# Shaping a nanobody against a Lachnospiraceae helix-turn-helix protein

Target, a helix-turn-helix protein from Lachnospiraceae: MEESGGTTEKIGERIYKQRKRKRLTQQELADKMYIPKSTISAYENNKVDIKGSVITELSRHLETTPNYLLGYETSNNSFVNEALELLQSIKDEKVQEILIVQIKTITNKLEDTEERRRLHG

Starting nanobody, numbered sequentially along the chain: QVKLEESGGGLVQAGGSLRLSCAASGRTPGINKMGWFRQTPGKERELVAAIRLGDGTIHYADSVKGRFTISRDNAKSTVYLQMNSLKPEDTAVYYCAAQLESGTNSYWGPGTQVTVSS

Predicted starting complex, target first:
């Protein structure tokens, strides 16, 4: 059975992808960061742990985020993640506008209800 | 905003030594790394040595490991490059460079010539 896939991706693969997106050679990135080319190669091949400060520098030079490089999900809420996927599938701009208005109405109503509970309860 | 000035270059026989200095002036509190790059005619600049001023982490190019030593003056934004066992292939213009903590671009000095004769 094949086990490889994007879900087993480590930081080195993500650094490599962003470097290629920026059309930078390993040498060019290394020079921008004041480190040897061999150090960039070690990062991309997952040979060494990368200090947090270096991850921040990599993100800056590669115009990406530490969250992307670390593979850290931006939301721990499964409801939000599912909603995002559903919303991304909706391409009709008029439907998008309607949905945004409805979501705003619901959230305003919920906040109003919470305030009434605090004041009367 | 940051000005860098190199000194200590010159002509030396193979096997000899030189010490380069780089003084930073201007808005120096924001500098988080300094280093030395070198360039020979017809080639791109390459890193020689660098130091991160916060934690003292040092990096060297493979071609100079064991021969060159980068250091800094803790009281000043000054870095040094001690170059021992010099070879003709070390002949180049040596540039000091610095980068601000928040920046992606480097400030560069005007460079100093190092010539190693056989």
């Amino acid at each position: 059975m094949e086990e490889s896939g994007g879900t087993t991706e480590k930081i080195g693969e993500r650094i490599y992808k962003q470097r290629k997106r920026k059309r930078l050679t390993q040498q060019e990135l290394a020079d921008k960061m004041y480190i040897p080319k061999s150090t960039i190669s070690a990062y991309e091949n997952n040979k060494v742990d990368i200090k947090g400060s270096v991850i921040t520098e990599l993100s800056r030079h590669l115009e990406t985020t530490p969250n992307y490089l670390l593979g850290y999900e931006t939301s721990n809420n499964s409801f939000v993640n599912e909603a995002l996927e559903l919303l991304q599938s909706i391409k009709d701009e008029k439907v998008q506008e309607i949905l945004i208005v409805q979501i705003k109405t619901i959230t305003n109503k919920l906040e109003d209800t919470e305030e009434r509970r605090r004041l009367h309860g | 905003q940051v000005k860098l000035e190199e000194s200590g270059g010159g002509l030396v026989q193979a096997g000899g030594s030189l010490r380069l200095s780089c003084a930073a002036s201007g808005r120096t509190p924001g500098i988080n790394k300094m280093g030395w790059f070198r360039q020979t005619p017809g080639k791109e600049r390459e890193l020689v040595a660098a130091i991160r001023l916060g934690d003292g982490t040092i990096h060297y190019a493979d071609s100079v490991k064991g021969r060159f030593t980068i250091s800094r003056d803790n009281a000043k934004s000054t870095v040094y490059l001690q170059m021992n066992s010099l070879k003709p292939e070390d002949t180049a213009v040596y540039y000091c460079a610095a980068q601000l903590e928040s920046g992606t671009n480097s400030y560069w000095g005007p460079g100093t010539q190092v010539t190693v004769s056989s």

All structures and binding effects here are computed predictions, not experimental measurements.

## 1. R52Y

The binder's Arg52, in CDR2, hydrogen-bonds to the backbone of target Met33 and forms a salt bridge with target Glu57. Predicted binding after R52Y remains comparable.

Tyrosine keeps the hydrogen bond and packs against target Ile35, while binder Asn32 gains a hydrogen bond to target Glu57. These gains plausibly offset the lost salt bridge. The starting design remains the current lead, and a candidate's swaps carry forward only if it takes that place.

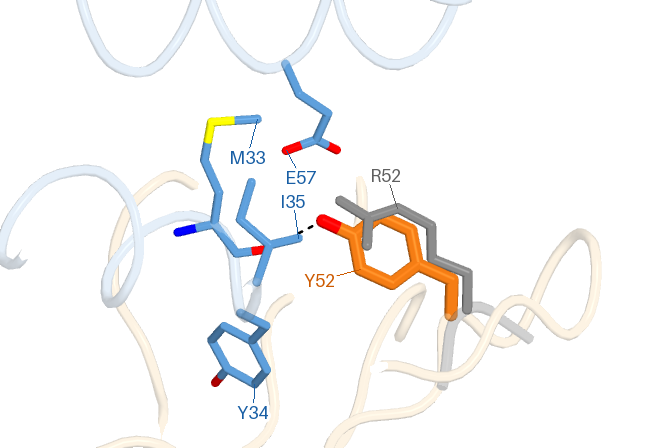
R52Y beside target Met33, Tyr34, Ile35 and Glu57, with the old side chain gray, the new one orange and target residues blue. Each close-up shows one of several predicted models, with close polar atoms joined by dashes; the text goes by what most predictions agree on, which may be fewer bonds.

## 2. R52P + T104N + S106L

Alongside Arg52, this candidate changes two binder CDR3 residues: Thr104, resting on target Arg60 and His61, and Ser106, hydrogen-bonded to target Tyr34. The predicted effect is strongly unfavorable for binding.

No reliable complex emerges. Proline constrains the backbone and leucine lacks serine's hydroxyl, so either could be responsible.

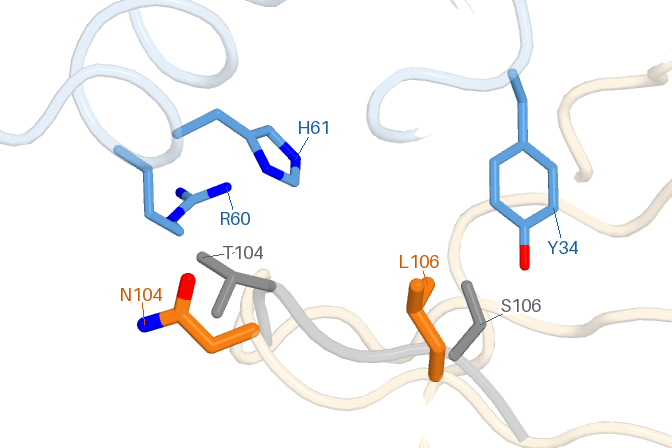
T104N + S106L on the earlier pose, near target Tyr34, Arg60 and His61.

## 3. N32S + R52Y + S102G

The swap at binder Arg52 returns, joined by swaps at Asn32 in CDR1 and Ser102 in CDR3, which graze target Glu57 and Arg60 respectively. The combination is predicted to help binding and becomes the current lead.

Binder Tyr52 again contacts target Met33 and Ile35, while Ser32 makes no lasting contact. Binder Gly102 takes over from Glu101 a backbone hydrogen bond to target Arg60, perhaps through added flexibility. Since R52Y alone is neutral, the gain seems to need at least one companion swap.

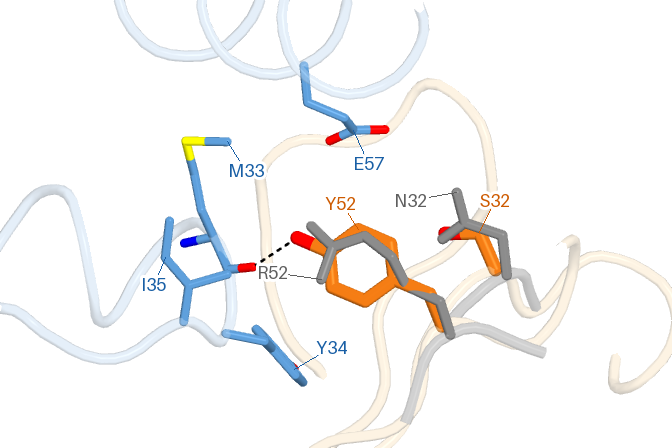
R52Y + N32S near target Met33, Tyr34, Ile35 and Glu57.

## 4. A50F + Y52I + A98Y

Binder Ala50 packs against target Tyr34, Ala98 hydrogen-bonds to it through the backbone, and Tyr52 contacts target Met33 and Ile35. Modelling suggests much poorer binding.

The candidate finds no dependable pose. Two new rings may crowd target Tyr34, and isoleucine cannot supply tyrosine's side-chain hydrogen bond.

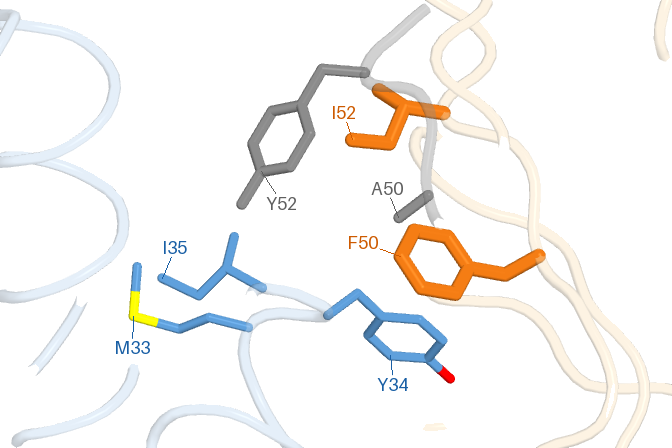
Y52I + A50F near target Met33, Tyr34 and Ile35.

## 5. G35N + H59I + G102H

Binder Gly35 brushes target Tyr34, His59 lies against target Ile35 and Pro36, and Gly102 hydrogen-bonds to target Arg60. Predicted binding deteriorates sharply.

The binding geometry becomes uncertain. Replacing glycines costs room and flexibility, although losing the histidine ring could matter as much.

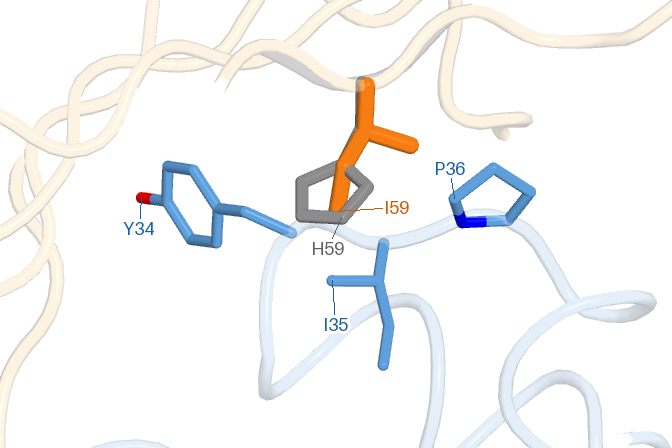
H59I on the earlier pose, near target Tyr34, Ile35 and Pro36.

## 6. M34L + G102W + G103L

Binder Met34 lightly touches target Tyr34, Gly102 bonds to target Arg60, and Gly103 skims target Arg60 and His61. The computed effect is unfavorable for binding.

Binder Leu34 keeps its light contact and Tyr52 gains packing on target Tyr34, but neither Trp102 nor Leu103 holds the target. Bulky hydrophobic groups may suit this polar edge poorly.

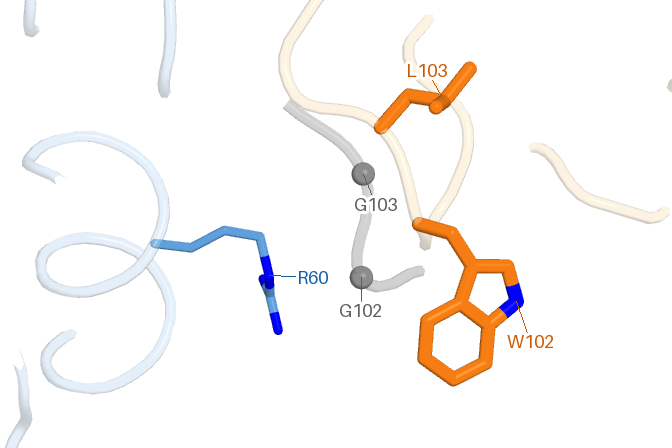
G102W + G103L near target Arg60.

## 7. K33M + A97W + Q99H

Binder Lys33, Ala97 and Gln99 all pack around target Tyr34. The lysine also pairs with target Glu57, and the glutamine hydrogen-bonds to the backbone of target Lys32. Together, the swaps are predicted to hurt binding badly.

No trustworthy pose results. Tryptophan may overfill alanine's space, but its effect cannot be separated from the others.

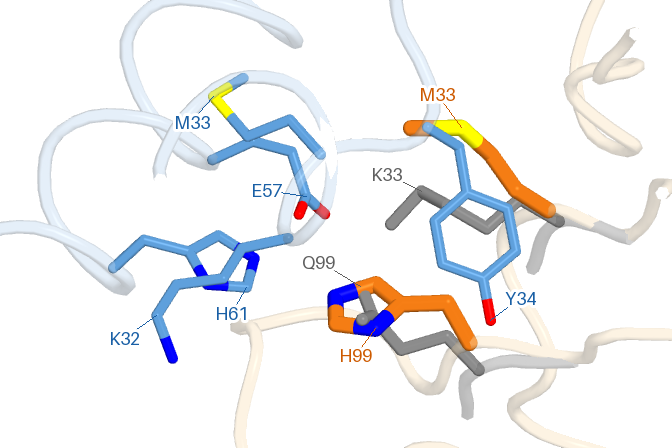
K33M + Q99H on the earlier pose, near target Lys32, Tyr34, Glu57 and His61.

## 8. G103Q

Binder Gly103 makes only glancing contact with target Arg60 and His61. Modelling suggests essentially unchanged binding, so the current lead stays.

Glutamine touches the same pair just as lightly, probably leaving its polar side chain mostly in solvent.

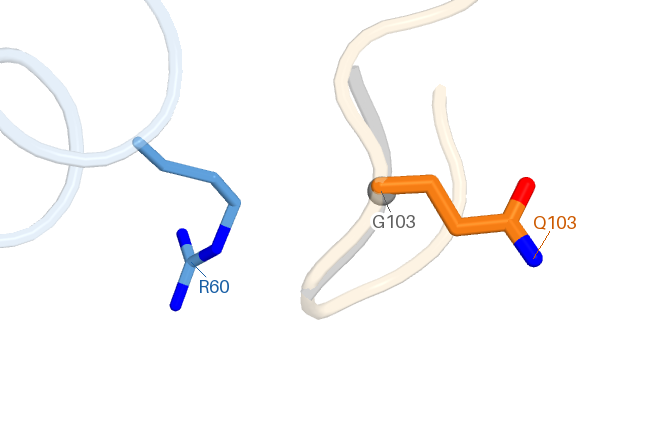
G103Q near target Arg60.

## 9. K33I

Binder Lys33, in CDR1, packs against target Tyr34 and forms a salt bridge with target Glu57. Predicted binding after K33I improves, making this candidate the current lead.

Isoleucine packs against both residues. Binder Tyr52 now also reaches target Ser53, Val54 and Glu57, although binder Phe37 loses contact with target Asp31. A compact, branched side chain may let the surfaces settle closer, outweighing a salt bridge that must compete with water.

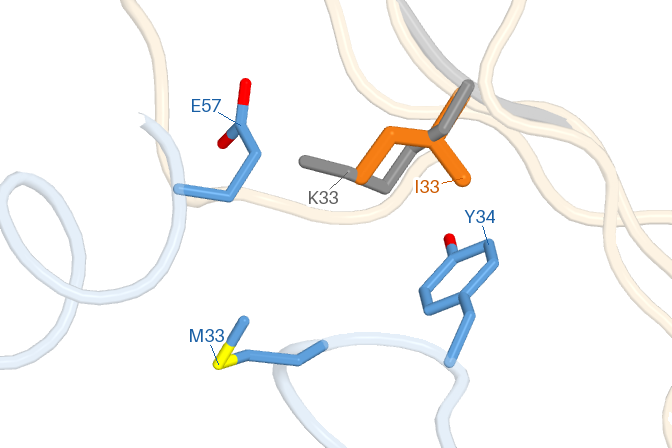
K33I near target Met33, Tyr34 and Glu57, with the old binder laid onto the new pose.

## 10. I33F + D55T + S106V

Binder Ile33 packs against target Tyr34 and Glu57, while Asp55 and Ser106 hydrogen-bond to target Ser53 and Tyr34 respectively. The expected effect on binding is highly unfavorable.

The complex cannot be placed with confidence. Phenylalanine may be too large, valine lacks a hydroxyl, and threonine may miss aspartate's partner.

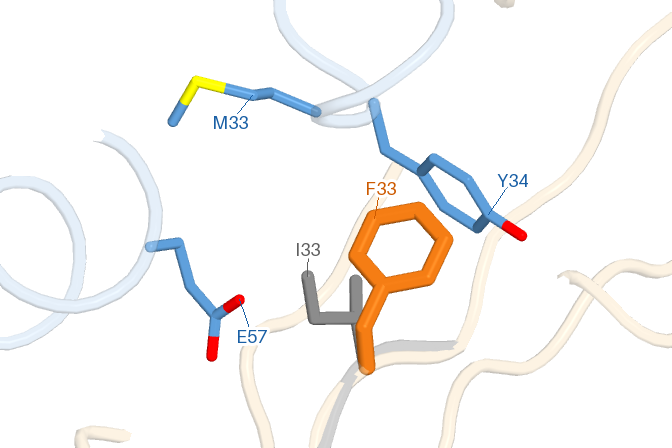
I33F on the earlier pose, near target Met33, Tyr34 and Glu57.

## 11. A50F + H59N + G102L

Binder Ala50 sits against target Tyr34, His59 covers target Ile35 and Pro36, and Gly102 now only grazes target Arg60. These swaps are predicted to hurt binding severely.

No convincing pose appears. Both candidates containing A50F fare this way, which fits crowding at target Tyr34 without proving it.

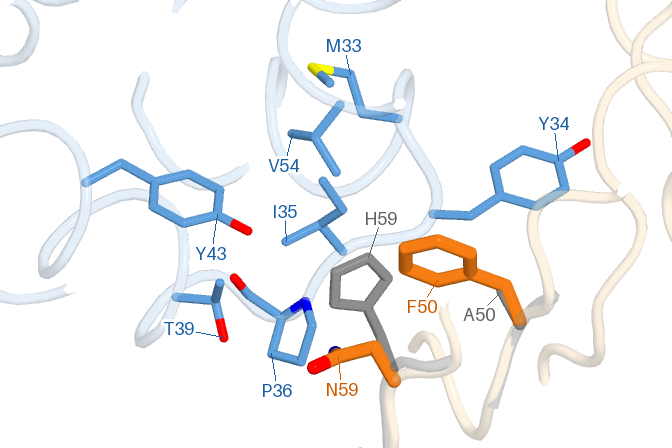
H59N + A50F on the earlier pose, near target Tyr34, Ile35 and Pro36.

## 12. M34F + A97E + A98S

All three binder residues meet target Tyr34: Met34 lightly, Ala97 by packing and Ala98 through a backbone hydrogen bond. The calculation suggests far poorer binding.

The pose is unresolved. Burying glutamate beside an aromatic ring could be costly, as could the added bulk of phenylalanine.

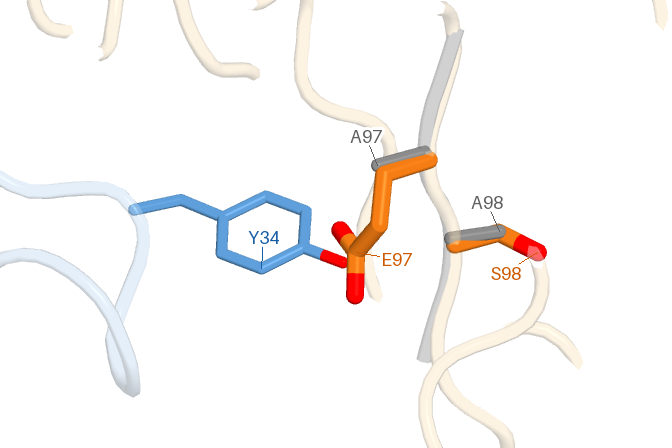
A97E + A98S on the earlier pose, near target Tyr34.

## 13. T57E

Binder Thr57, in CDR2, hydrogen-bonds to target Ser53. Predicted binding after T57E deteriorates greatly.

Glutamate trades that bond for a salt bridge with target Lys51. Binder Phe37 regains target Asp31, but binder Ile33 loses its packing on target Glu57, and binder Tyr52 its packing on target Ile35 and Ser53. The new charge pair appears to draw the binder out of a better fit.

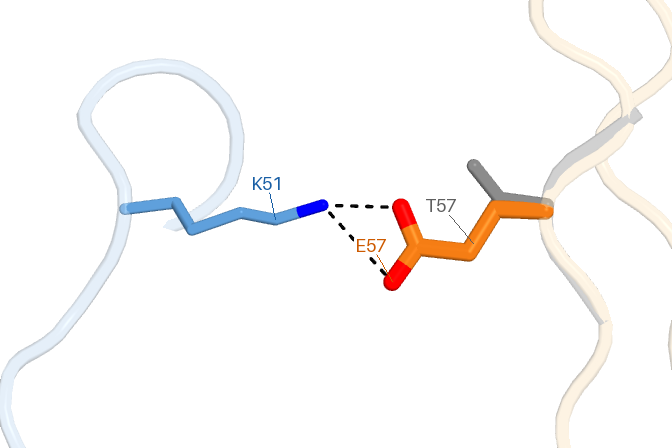
T57E near target Lys51, with the old binder laid onto the new pose.

## 14. T104H

Binder Thr104 packs against target Arg60 and His61. The predicted effect of T104H is unfavorable for binding.

Histidine only skims these two and target Glu63. Binder Thr57 gains packing on target Lys51, and binder Gly103 a backbone hydrogen bond to target Arg60, but these apparently cannot replace threonine's snug fit.

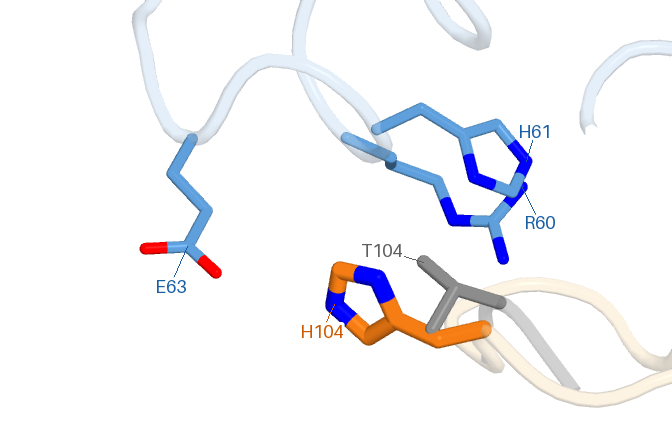
T104H near target Arg60, His61 and Glu63.

## 15. D55Y + T57Y + Q99D

Binder Asp55 and Thr57 both hydrogen-bond to target Ser53. Binder Gln99 packs on target Tyr34 and bonds to target His61 and the Lys32 backbone. The trio is computed to hurt binding greatly.

No reliable arrangement emerges. Tyrosines may be too long for the serine contacts, and aspartate too short to span glutamine's partners.

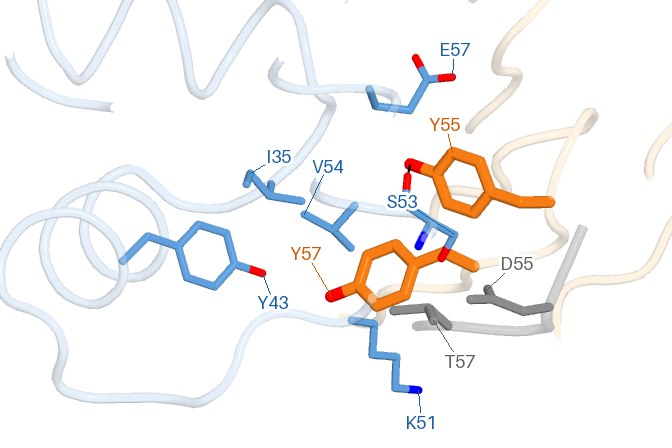
T57Y + D55Y near target Lys51, Ser53, Val54 and Glu57.

## 16. G35D + Y52R + S106N

Binder Gly35 grazes target Tyr34 and Ser106 hydrogen-bonds to it, while Tyr52 contacts target Met33, Ile35, Ser53, Val54 and Glu57. Modelling suggests much weaker binding.

The pose is again uncertain. The starting design accommodates arginine at position 52, so suspicion also falls on the larger polar groups beside target Tyr34.

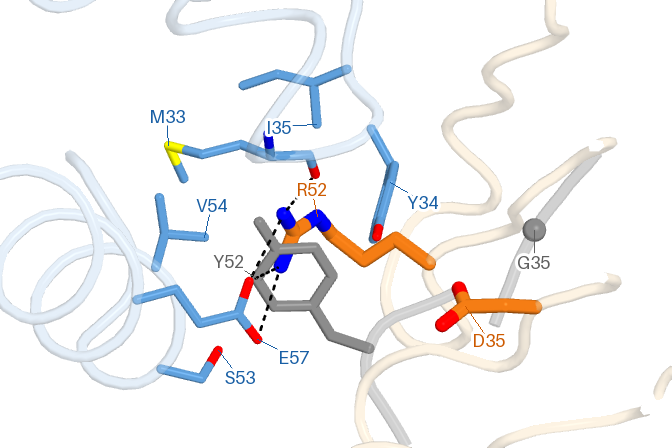
Y52R + G35D near target Met33, Tyr34, Ile35 and Glu57.

## 17. I33M + Y52I + D55L

Binder Ile33 and Tyr52 both pack on target Glu57, while Tyr52 and Asp55 hydrogen-bond to target Met33 and Ser53 respectively. Predicted binding falls steeply.

No credible complex forms. The new side chains can make neither hydrogen bond, and hydrophobicity alone seems a poor substitute.

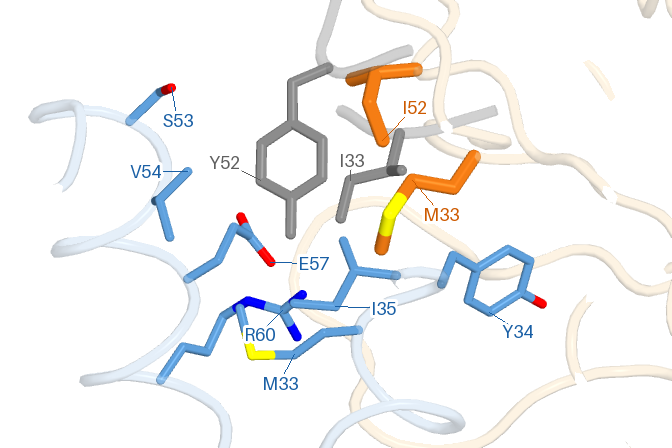
Y52I + I33M near target Met33, Tyr34, Ser53 and Glu57.

## 18. M34V + T57D + I58L

Binder Met34 brushes target Tyr34, Thr57 bonds to target Ser53, and Ile58 has no stable target contact. The computed effect is very unfavorable for binding.

Binder Val34 and Leu58 change little, while Asp57 packs against target Lys51 and forms a salt bridge with it. Binder Ile33 and Tyr52 lose the same packing as with T57E, which points to the acidic swap.

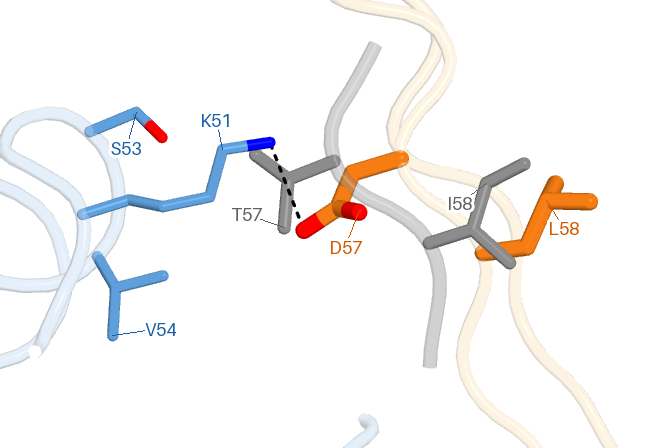
T57D + I58L near target Lys51, Ser53 and Val54.

## 19. Y52S

Binder Tyr52 hydrogen-bonds to the backbone of target Met33 and packs across target Ile35, Ser53, Val54 and Glu57. Y52S is predicted to hurt binding severely.

This single swap leaves no dependable pose. Serine keeps a hydroxyl but probably lacks the reach and surface that tyrosine and arginine offer.

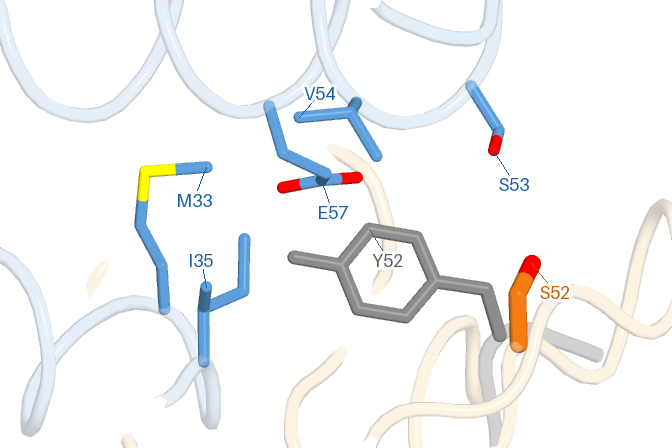
Y52S on the earlier pose, near target Met33, Ile35, Ser53, Val54 and Glu57.

## What the predictions favor

The best design is candidate 9, carrying N32S + K33I + R52Y + S102G. Its interface is modelled with confidence, and its predicted binding is far better than the start's.

Final sequence: QVKLEESGGGLVQAGGSLRLSCAASGRTPGISIMGWFRQTPGKERELVAAIYLGDGTIHYADSVKGRFTISRDNAKSTVYLQMNSLKPEDTAVYYCAAQLEGGTNSYWGPGTQVTVSS

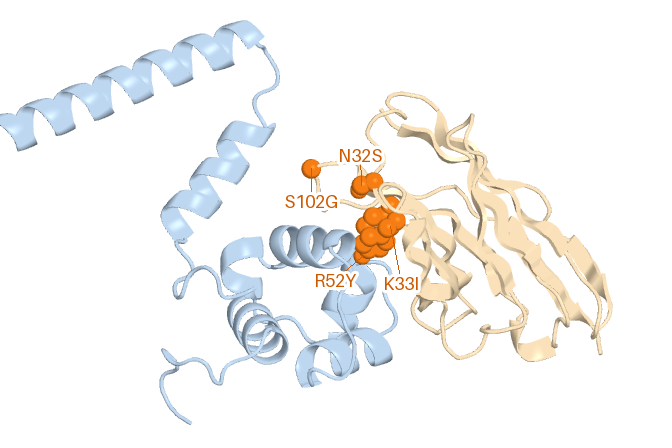
The whole final complex, with the target pale blue, the binder pale orange and side chains that differ from the start as orange spheres.

The interface centers on target Tyr34, enclosed by binder Ile33, Phe37, Leu47, Ala50, Ala97, Ala98, Gln99 and Ser106. Binder Leu47 and His59 cover target Ile35 and Pro36, and binder Asp62 hydrogen-bonds to target Ser38. The predictions favor keeping the small residues around target Tyr34 small, although that evidence comes from combined swaps.

Single swaps give firmer guidance for the binder. Position 33 prefers isoleucine's compact packing to lysine's charge. Position 52 needs reach, with tyrosine supplying both a hydrogen bond and a broad surface. Threonine suits position 57, where it joins Asp55 in bonding to target Ser53, and position 104, against target Arg60 and His61. Position 103 tolerates glutamine.

The predictions argue against shrinking binder position 52, putting histidine at 104, or placing an acid at 57, whose salt bridge to target Lys51 comes with a loss of central packing.